Engineer: The target is an Invasion associated locus B family protein from Acuticoccus, and the binder is a nanobody. Residues are numbered sequentially along each chain.
Target sequence: MAMMAIATAAALPTAPASAQDDNAWVKICNTDPKANKQLCLITQELRTDSGQFLASVAIRETPGEARKSLLVSVPVGMLIQPGVQLQIDGSKAEQARYSICFPNACYAELAIDAGFVTRLKAGGKLQLTTVNQQAKPVRFDLTLIGFTSAYDGEGINPQELQQKQADLQRQLEDKAQKMRDRLVAEQRKAVEESSQ
Starting nanobody: QVQLVESGGGLVQAGGSLRLSCAASGSLSSNYLRGWYRQAPGKQRELVAVINSGGGTKYADSVEGRSTISSDNAKNTVYLQLSSLKPEDTAVYYCNAHFPRFAPYSDVFGYWGQGTQVTVSS

Folding the sequences together gives this model.
Amino acid sequence: MAMMAIATAAALPTAPASAQDDNAWVKICNTDPKANKQLCLITQELRTDSGQFLASVAIRETPGEARKSLLVSVPVGMLIQPGVQLQIDGSKAEQARYSICFPNACYAELAIDAGFVTRLKAGGKLQLTTVNQQAKPVRFDLTLIGFTSAYDGEGINPQELQQKQADLQRQLEDKAQKMRDRLVAEQRKAVEESSQ
Amino acid sequence: QVQLVESGGGLVQAGGSLRLSCAASGSLSSNYLRGWYRQAPGKQRELVAVINSGGGTKYADSVEGRSTISSDNAKNTVYLQLSSLKPEDTAVYYCNAHFPRFAPYSDVFGYWGQGTQVTVSS
């Protein structure tokens, strides 16, 4: 199905064409062995620069089925009863209810439909608000830049995701090494120039 | 590319102990959640224990106080120590690894071992 781009001007600046290489969203699909149907997750993970987990979102769907869900994960230690509030570009909040916690995160779910997906495609930012033990709000902002491309794309399987992450890690390590080599060379040059 | 291989299952008397091992071939990212699940005849697969890279754990109520999950990152191996075993612990035990954000969908997006049988006799 050719997706005629909904030429909706985003409230936030649209990322340049190179955002395709750095897309925060990925679609991951695999066959559910019990149902013999494809299950897809369209997902983004937010982390600090040091790699500490902050939050994630996944749209769960089976192609061709109307029922979809949104899964949100946040750090442990939040109050359960408020759930996680979801807003697209500051819209009216919708609540995802917590269902389970693992040692790394708690997971909340919200049933959604195609209309919700349309709103995500038109939006610039998905805001997650949870409430900590001190009853204070904790907010996580996830970009919707790249969501439409990922959602409408073919997707990858879990092994391909693992390979892409390994390749990215090697690229970042190579870039860091080149930067260190450049800084050492500039430092050596500066020392040589100051001593004549 | 990742394969998980369980070992350590078998027949044991009630009140006894058993240590299950799950070795991973290939590299797993440090952010993978590792765990053990079990399935008794005629029942659904259930969580037994999970461990994250920082050593945080979660146990099912049915084994809390009688089980310990641990990891040896150098050997890429996760262990489940079960003690005070009961006949109702009889099940096939499966180890699992998956990305944390996919944890609720580990049946579809997780790596699973083939399972090892644990049988507890009275």
All structures and binding outcomes here are computed by a prediction model; none has been measured in a laboratory.

Engineer: The first step is F109A. F109, in CDR3, packs on the target's I28, C29, N30, L39 and L41, all on strands. Is the F109A variant predicted to be a stronger binder?

Analyst: No, it's predicted to be a weaker binder, so the starting design remains the running best. A109 only grazes the target's I28 and L41, and neighbouring V108 loses its packing on the target's N30 and D32. The likely reason is size: a methyl group cannot cover the surface that the phenyl ring covered.

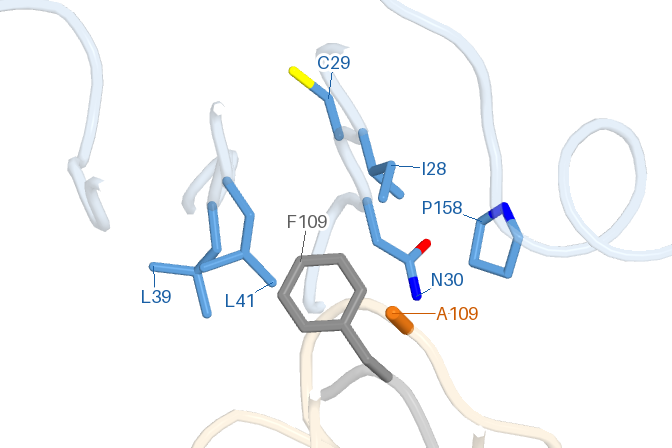
F109A, with the old side chain in gray, the new one in orange and target residues, including I28, N30, L39 and L41, in blue. Throughout, dashed lines are the polar contacts of just the one model drawn; only those that persist from model to model count as bonds in the text.

Engineer: Next is F109S, which replaces the same ring with a small polar side chain. Judge the F109S variant: does predicted binding to the target drop?

Analyst: Yes, it drops, and by a large margin in the model. The running best is unchanged. S109 makes only marginal contact with the target's L41 and P158. Binder residues P104, Y105 and D107 pick up a few new contacts, but these don't appear to compensate. Serine is both small and polar, a poor match for the nonpolar side chains of I28, L39 and L41.

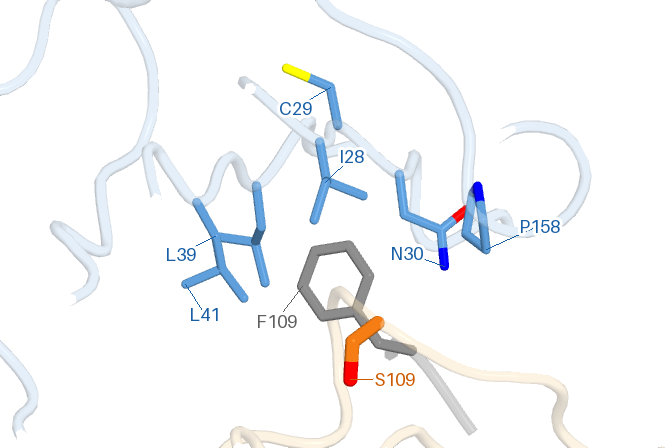
F109S, shown with the target's I28, C29, N30, L39, L41 and P158.

Engineer: F109I keeps the position nonpolar and fairly bulky, but without an aromatic ring. Say what F109I does to the predicted interaction with the target.

Analyst: It loosens the interaction, again by a large predicted margin, and the running best stays. I109 still packs on the target's I28 and L41, but contact with C29, N30 and L39 is gone. Being nonpolar is apparently not enough here; the broad, flat ring seems to matter. The contacts don't explain why isoleucine ranks below the smaller alanine.

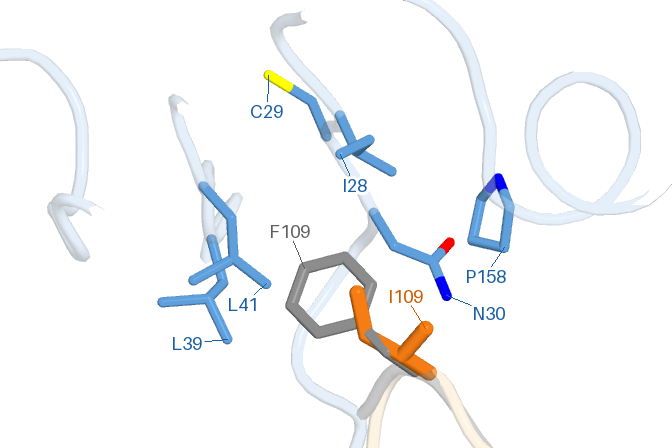
F109I, shown with the target's I28, C29, N30, L39, L41 and P158.

Engineer: The next step is A103Y, also in CDR3. A103 packs on the target's F102 and Y107. Is the A103Y variant predicted to be a stronger or weaker binder than the running best?

Analyst: Weaker, by prediction, so it isn't carried forward. Y103 keeps both contacts and adds the target's I100, and binder residue Y105 gains a hydrogen bond to the target's S69. On the other side, N52 loses the target's P103 and P104 loses Y107. The larger side chain may be disturbing neighbours that already fit well.

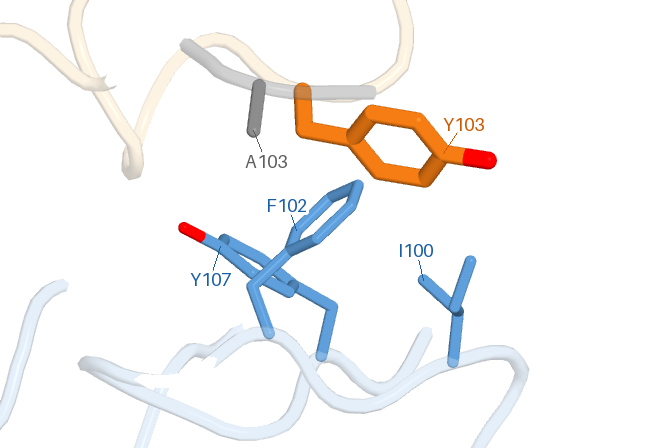
A103Y, shown with the target's I100, F102 and Y107.

Engineer: Now F99D, near the start of CDR3. F99 packs on L161 and Q165 of a target helix. What consequence does F99D have for the predicted binding of the binder to the target?

Analyst: Binding becomes plainly stronger in the prediction, and F99D joins the running best. Yet D99 makes no steady contact with the target, and V50 of the binder loses its packing on the target's F102. The contacts don't explain the gain; they show only that the phenyl ring at 99 isn't needed.

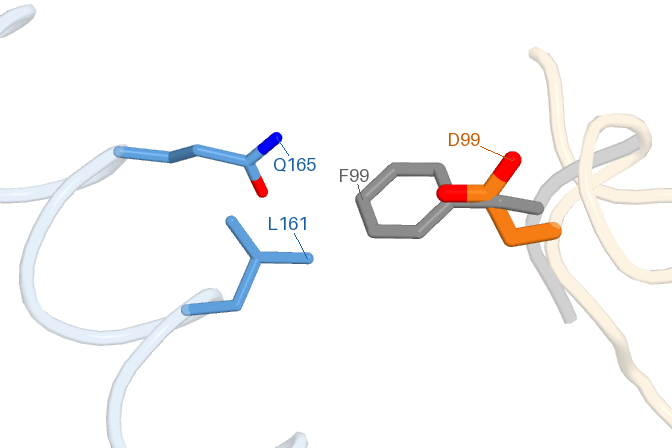
F99D, shown with the target's L161 and Q165.

Engineer: The next step combines L33N + K58R + P104F + S106A. In the running best, L33 packs on the target's F102 and N104. K58 packs on the target's I100, F102 and P103 and hydrogen-bonds to the backbone of C101. P104 packs on the target's L71 and Y107, while S106 has no steady contact. After these four mutations, does the binder bind the target more or less avidly in the model?

Analyst: Less avidly, it seems, so none of the four is kept. N33 only grazes the target's N104, R58 reproduces the lysine's contacts, and F104 spreads onto the target's I100 and E109 as well. A106 still touches nothing, and Y105 loses its hydrogen bond to E109. Added aromatic contact at 104 doesn't rescue the group, and the step can't show which mutation does the harm.

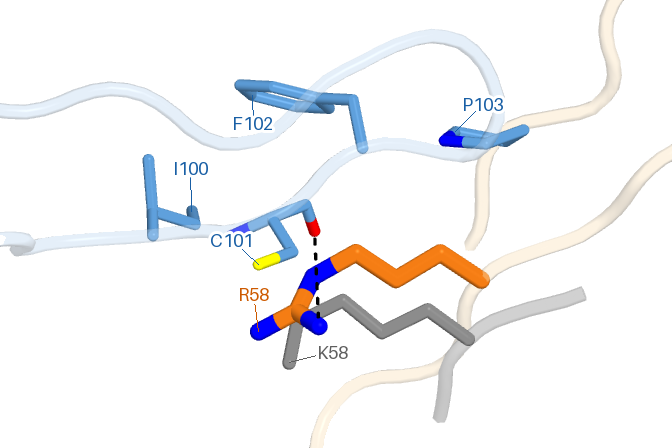
K58R, shown with the target's I100, C101, F102 and P103.

Engineer: Another combination: S30F + N52S + P100V + R101Q. S30, in CDR1, has no steady contact. N52, in CDR2, packs on the target's P103. In CDR3, P100 makes a backbone hydrogen bond to the target's Y107, and R101 packs on E45. Is this variant predicted to be a stronger binder?

Analyst: Yes, stronger by a plain predicted margin, and all four mutations enter the running best. F30 now packs on the target's G51, Q52 and Q169. V100 keeps the backbone bond and adds packing on F53, and Q101 hydrogen-bonds to the target's T43 and E45. S52 makes only slight contact with P103 and N104. The new nonpolar and polar contacts together probably help, but no single mutation can be credited.

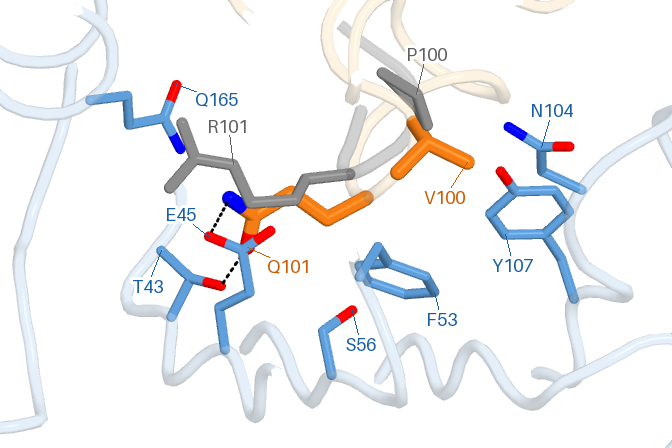
R101Q and P100V, shown with target residues including T43, E45, F53 and Y107.

Engineer: L33N returns, this time alone. In the current running best, L33 packs on the target's F102. Judge the L33N variant: does predicted binding to the target drop?

Analyst: No, it climbs, by a plain margin in the model, and L33N is carried forward. N33 gives up the packing on F102 and hydrogen-bonds to the target's N104, while S52 of the binder now packs on N104 too. Pairing a polar side chain with a polar target residue is the likely benefit. In this background, at least, asparagine wasn't the problem.

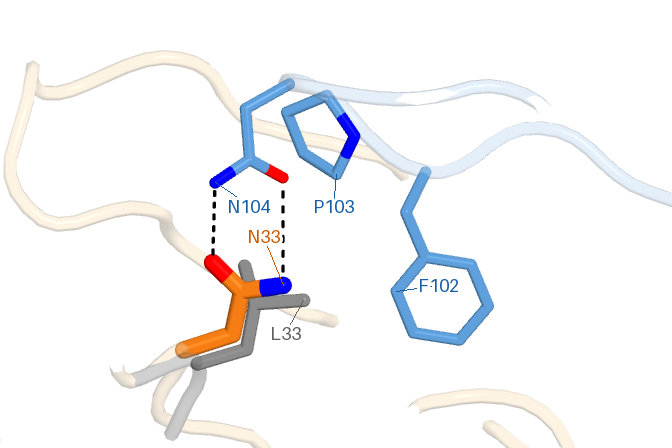
L33N, shown with the target's F102, P103 and N104.

Engineer: Next, N31S + K58R + V100P + Q101R. N31, in CDR1, hydrogen-bonds to the target's E45 and to the backbone of F53, and packs on F53. K58 hydrogen-bonds to the backbone of C101 and packs on C101 and P103. V100 packs on F53, with its backbone bonded to Y107. Q101 hydrogen-bonds to T43 and E45 and packs on E45 and S56. Say what the four mutations do to the predicted interaction.

Analyst: They loosen it, and the running best stands. S31 has no steady contact, P100 keeps only the backbone bond, and R101 is left with packing on E45. R58 still bonds to the backbone of C101. The shorter serine probably cannot reach what asparagine reached, though the loss belongs to the group.

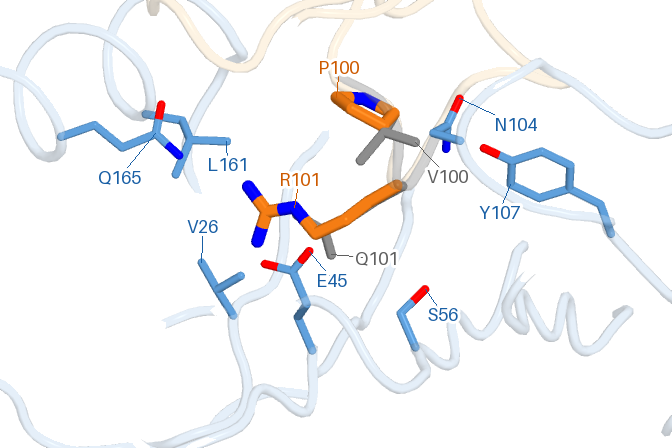
Q101R and V100P, shown with target residues including E45, S56 and Y107.

Engineer: Then S29D + D99T + F102L + P104L. S29 packs on the target's Q165. D99 hydrogen-bonds to Q165 but lies near the like-charged E45. F102 packs on the target's I28, L41, T43 and L161, and P104 on L71 and Y107. Is this variant predicted to be a stronger or weaker binder than the running best?

Analyst: Weaker, so it is set aside. L102 holds on to I28 alone, D29 and T99 make only marginal contact, and L104 keeps its partners while adding the target's I100. Losing the ring at 102 is a plausible contributor, since leucine covers less surface, but it isn't isolated here.

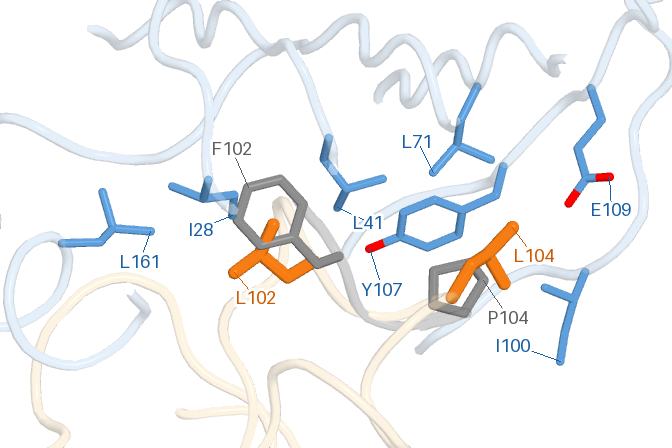
P104L and F102L, shown with target residues including I28, L41, L71, Y107 and L161.

Engineer: Now F30S + V100A + Q101R + Y105F. F30 packs on the target's G51, Q52 and Q169, with a backbone hydrogen bond to Q169. V100 and Q101 have the contacts already given. Y105 packs on the target's L41, R60 and L71 and hydrogen-bonds to E109. What consequence do these mutations have for predicted binding?

Analyst: Binding becomes weaker in the model, and the running best is kept. S30 loses all steady contact, A100 loses F53, and F105 keeps its packing but, lacking the hydroxyl, not the bond to E109. R101 forms a salt bridge with the target's E45, which evidently doesn't offset the rest. The combined loss of nonpolar and polar contact probably explains the result.

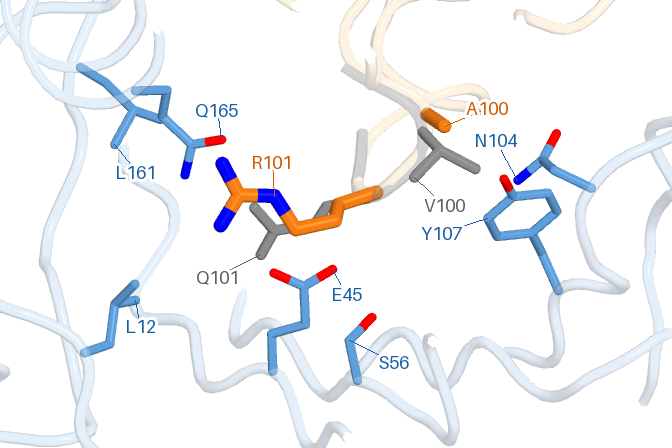
Q101R and V100A, shown with target residues including E45, S56 and Y107.

Engineer: A single mutation in CDR1 follows: S27Q. S27 makes a backbone hydrogen bond to the target's Q162. After S27Q, does the binder bind the target more or less avidly in the model?

Analyst: Apparently neither; predicted binding looks unchanged, and the running best keeps S27. Q27 makes the same backbone bond to Q162. Because the side chain isn't part of that bond, swapping it probably matters little.

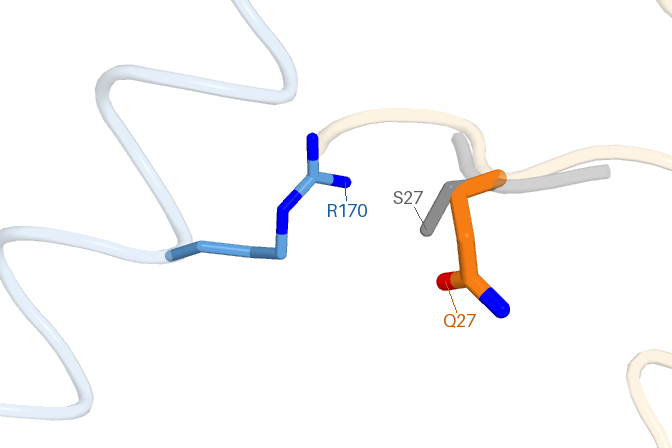
S27Q, shown with the target's R170.

Engineer: Y111W is next, late in CDR3. Y111 packs on the target's Q162. Is the Y111W variant predicted to be a stronger binder?

Analyst: No, it's predicted to bind about as well, so Y111 stays in the running best. W111 extends its packing to the target's P158 and Q159. Meanwhile N31 trades its bond to E45 for contacts with G51 and Q52. The larger ring's extra contact may simply be balanced by that shift.

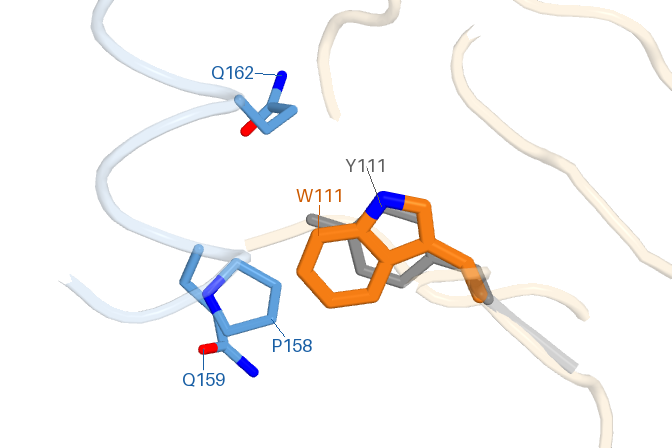
Y111W, shown with the target's P158, Q159 and Q162.

Engineer: Now Q101Y. Q101 hydrogen-bonds to the target's T43 and E45 and packs on E45 and S56. Judge the Q101Y variant: does predicted binding drop?

Analyst: Yes, it drops, and the predicted loss is large. The running best doesn't change. Y101 packs on the target's E45, R47, F53 and S56 and hydrogen-bonds to R47, but the bonds to T43 and E45 disappear. V100 also loses F53. The bulkier ring gains surface but probably gives up better-matched polar contacts.

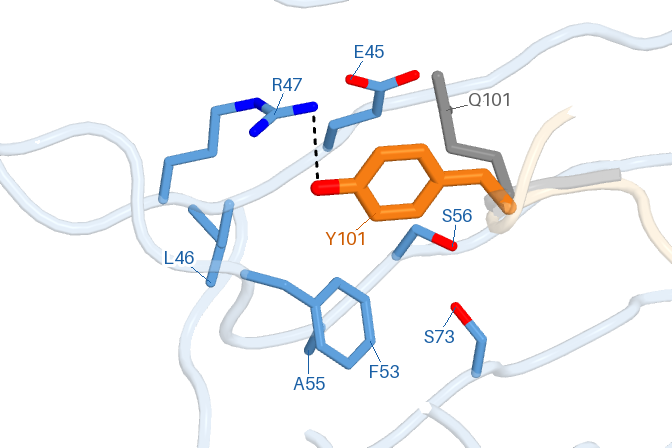
Q101Y, shown with target residues including E45, R47, F53 and S56.

Engineer: Last is D99H. D99 hydrogen-bonds to the target's Q165 and sits near E45, a like charge. Say what D99H does to the predicted interaction.

Analyst: Nothing notable; the interaction holds in the model, and D99 remains. H99 hydrogen-bonds to both E45 and Q165 and packs on F53 and Q165. However, N31 and Q101 each lose a hydrogen bond to E45. Removing the like charge may help locally, with those losses cancelling the benefit.

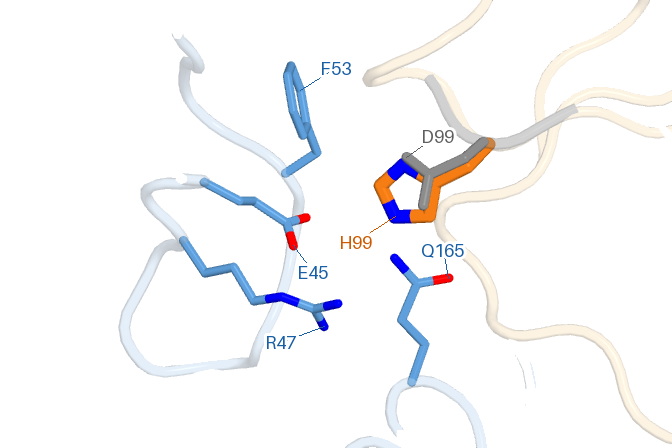
D99H, shown with the target's E45, R47, F53 and Q165.

Engineer: Which design finishes as the overall best?

Analyst: The one reached with L33N. It differs from the start by S30F, L33N, N52S, F99D, P100V and R101Q, and its predicted binding is far stronger than the starting design's.
Final design: QVQLVESGGGLVQAGGSLRLSCAASGSLSFNYNRGWYRQAPGKQRELVAVISSGGGTKYADSVEGRSTISSDNAKNTVYLQLSSLKPEDTAVYYCNAHDVQFAPYSDVFGYWGQGTQVTVSS

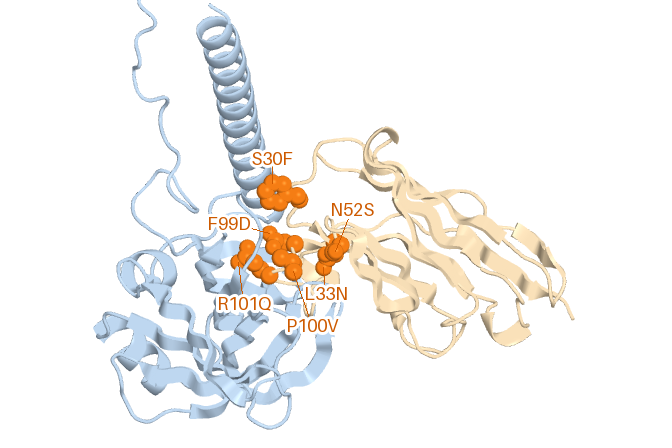
The whole final complex, with the target in pale blue, the binder in pale orange and the side chains that differ from the start as orange spheres.

Engineer: What does this target want from a binder?

Analyst: The predictions favor a CDR3 that lays aromatic side chains on the target's nonpolar strand surface. F109 is the clearest case: alanine, serine and isoleucine all fare worse there. F102 and Y105 look similar in role, though their replacements were tested only within losing groups. Position 103 favors a small residue, since tyrosine costs predicted binding despite its added contact.

Around that core, polar side chains should match polar partners. N33 suits the target's N104, and Q101 suits T43 and E45. Tyrosine at 101 is strongly disfavored, and arginine there appears only in weaker combinations, even with a salt bridge to E45. N31 also reaches E45 and F53, but its value hasn't been isolated. F30 and V100 arrived in a winning group and were replaced in losing ones, which supports nonpolar side chains there without proving either.

Position 99 does better with aspartate than phenylalanine, and histidine serves equally well. Positions 27 and 111 tolerate the changes tried. K58 is best left alone for now: arginine keeps most of its contacts but has appeared only in losing groups. Above all, avoid shrinking F109, crowding position 103, or trading well-matched hydrogen bonds for sheer contact area.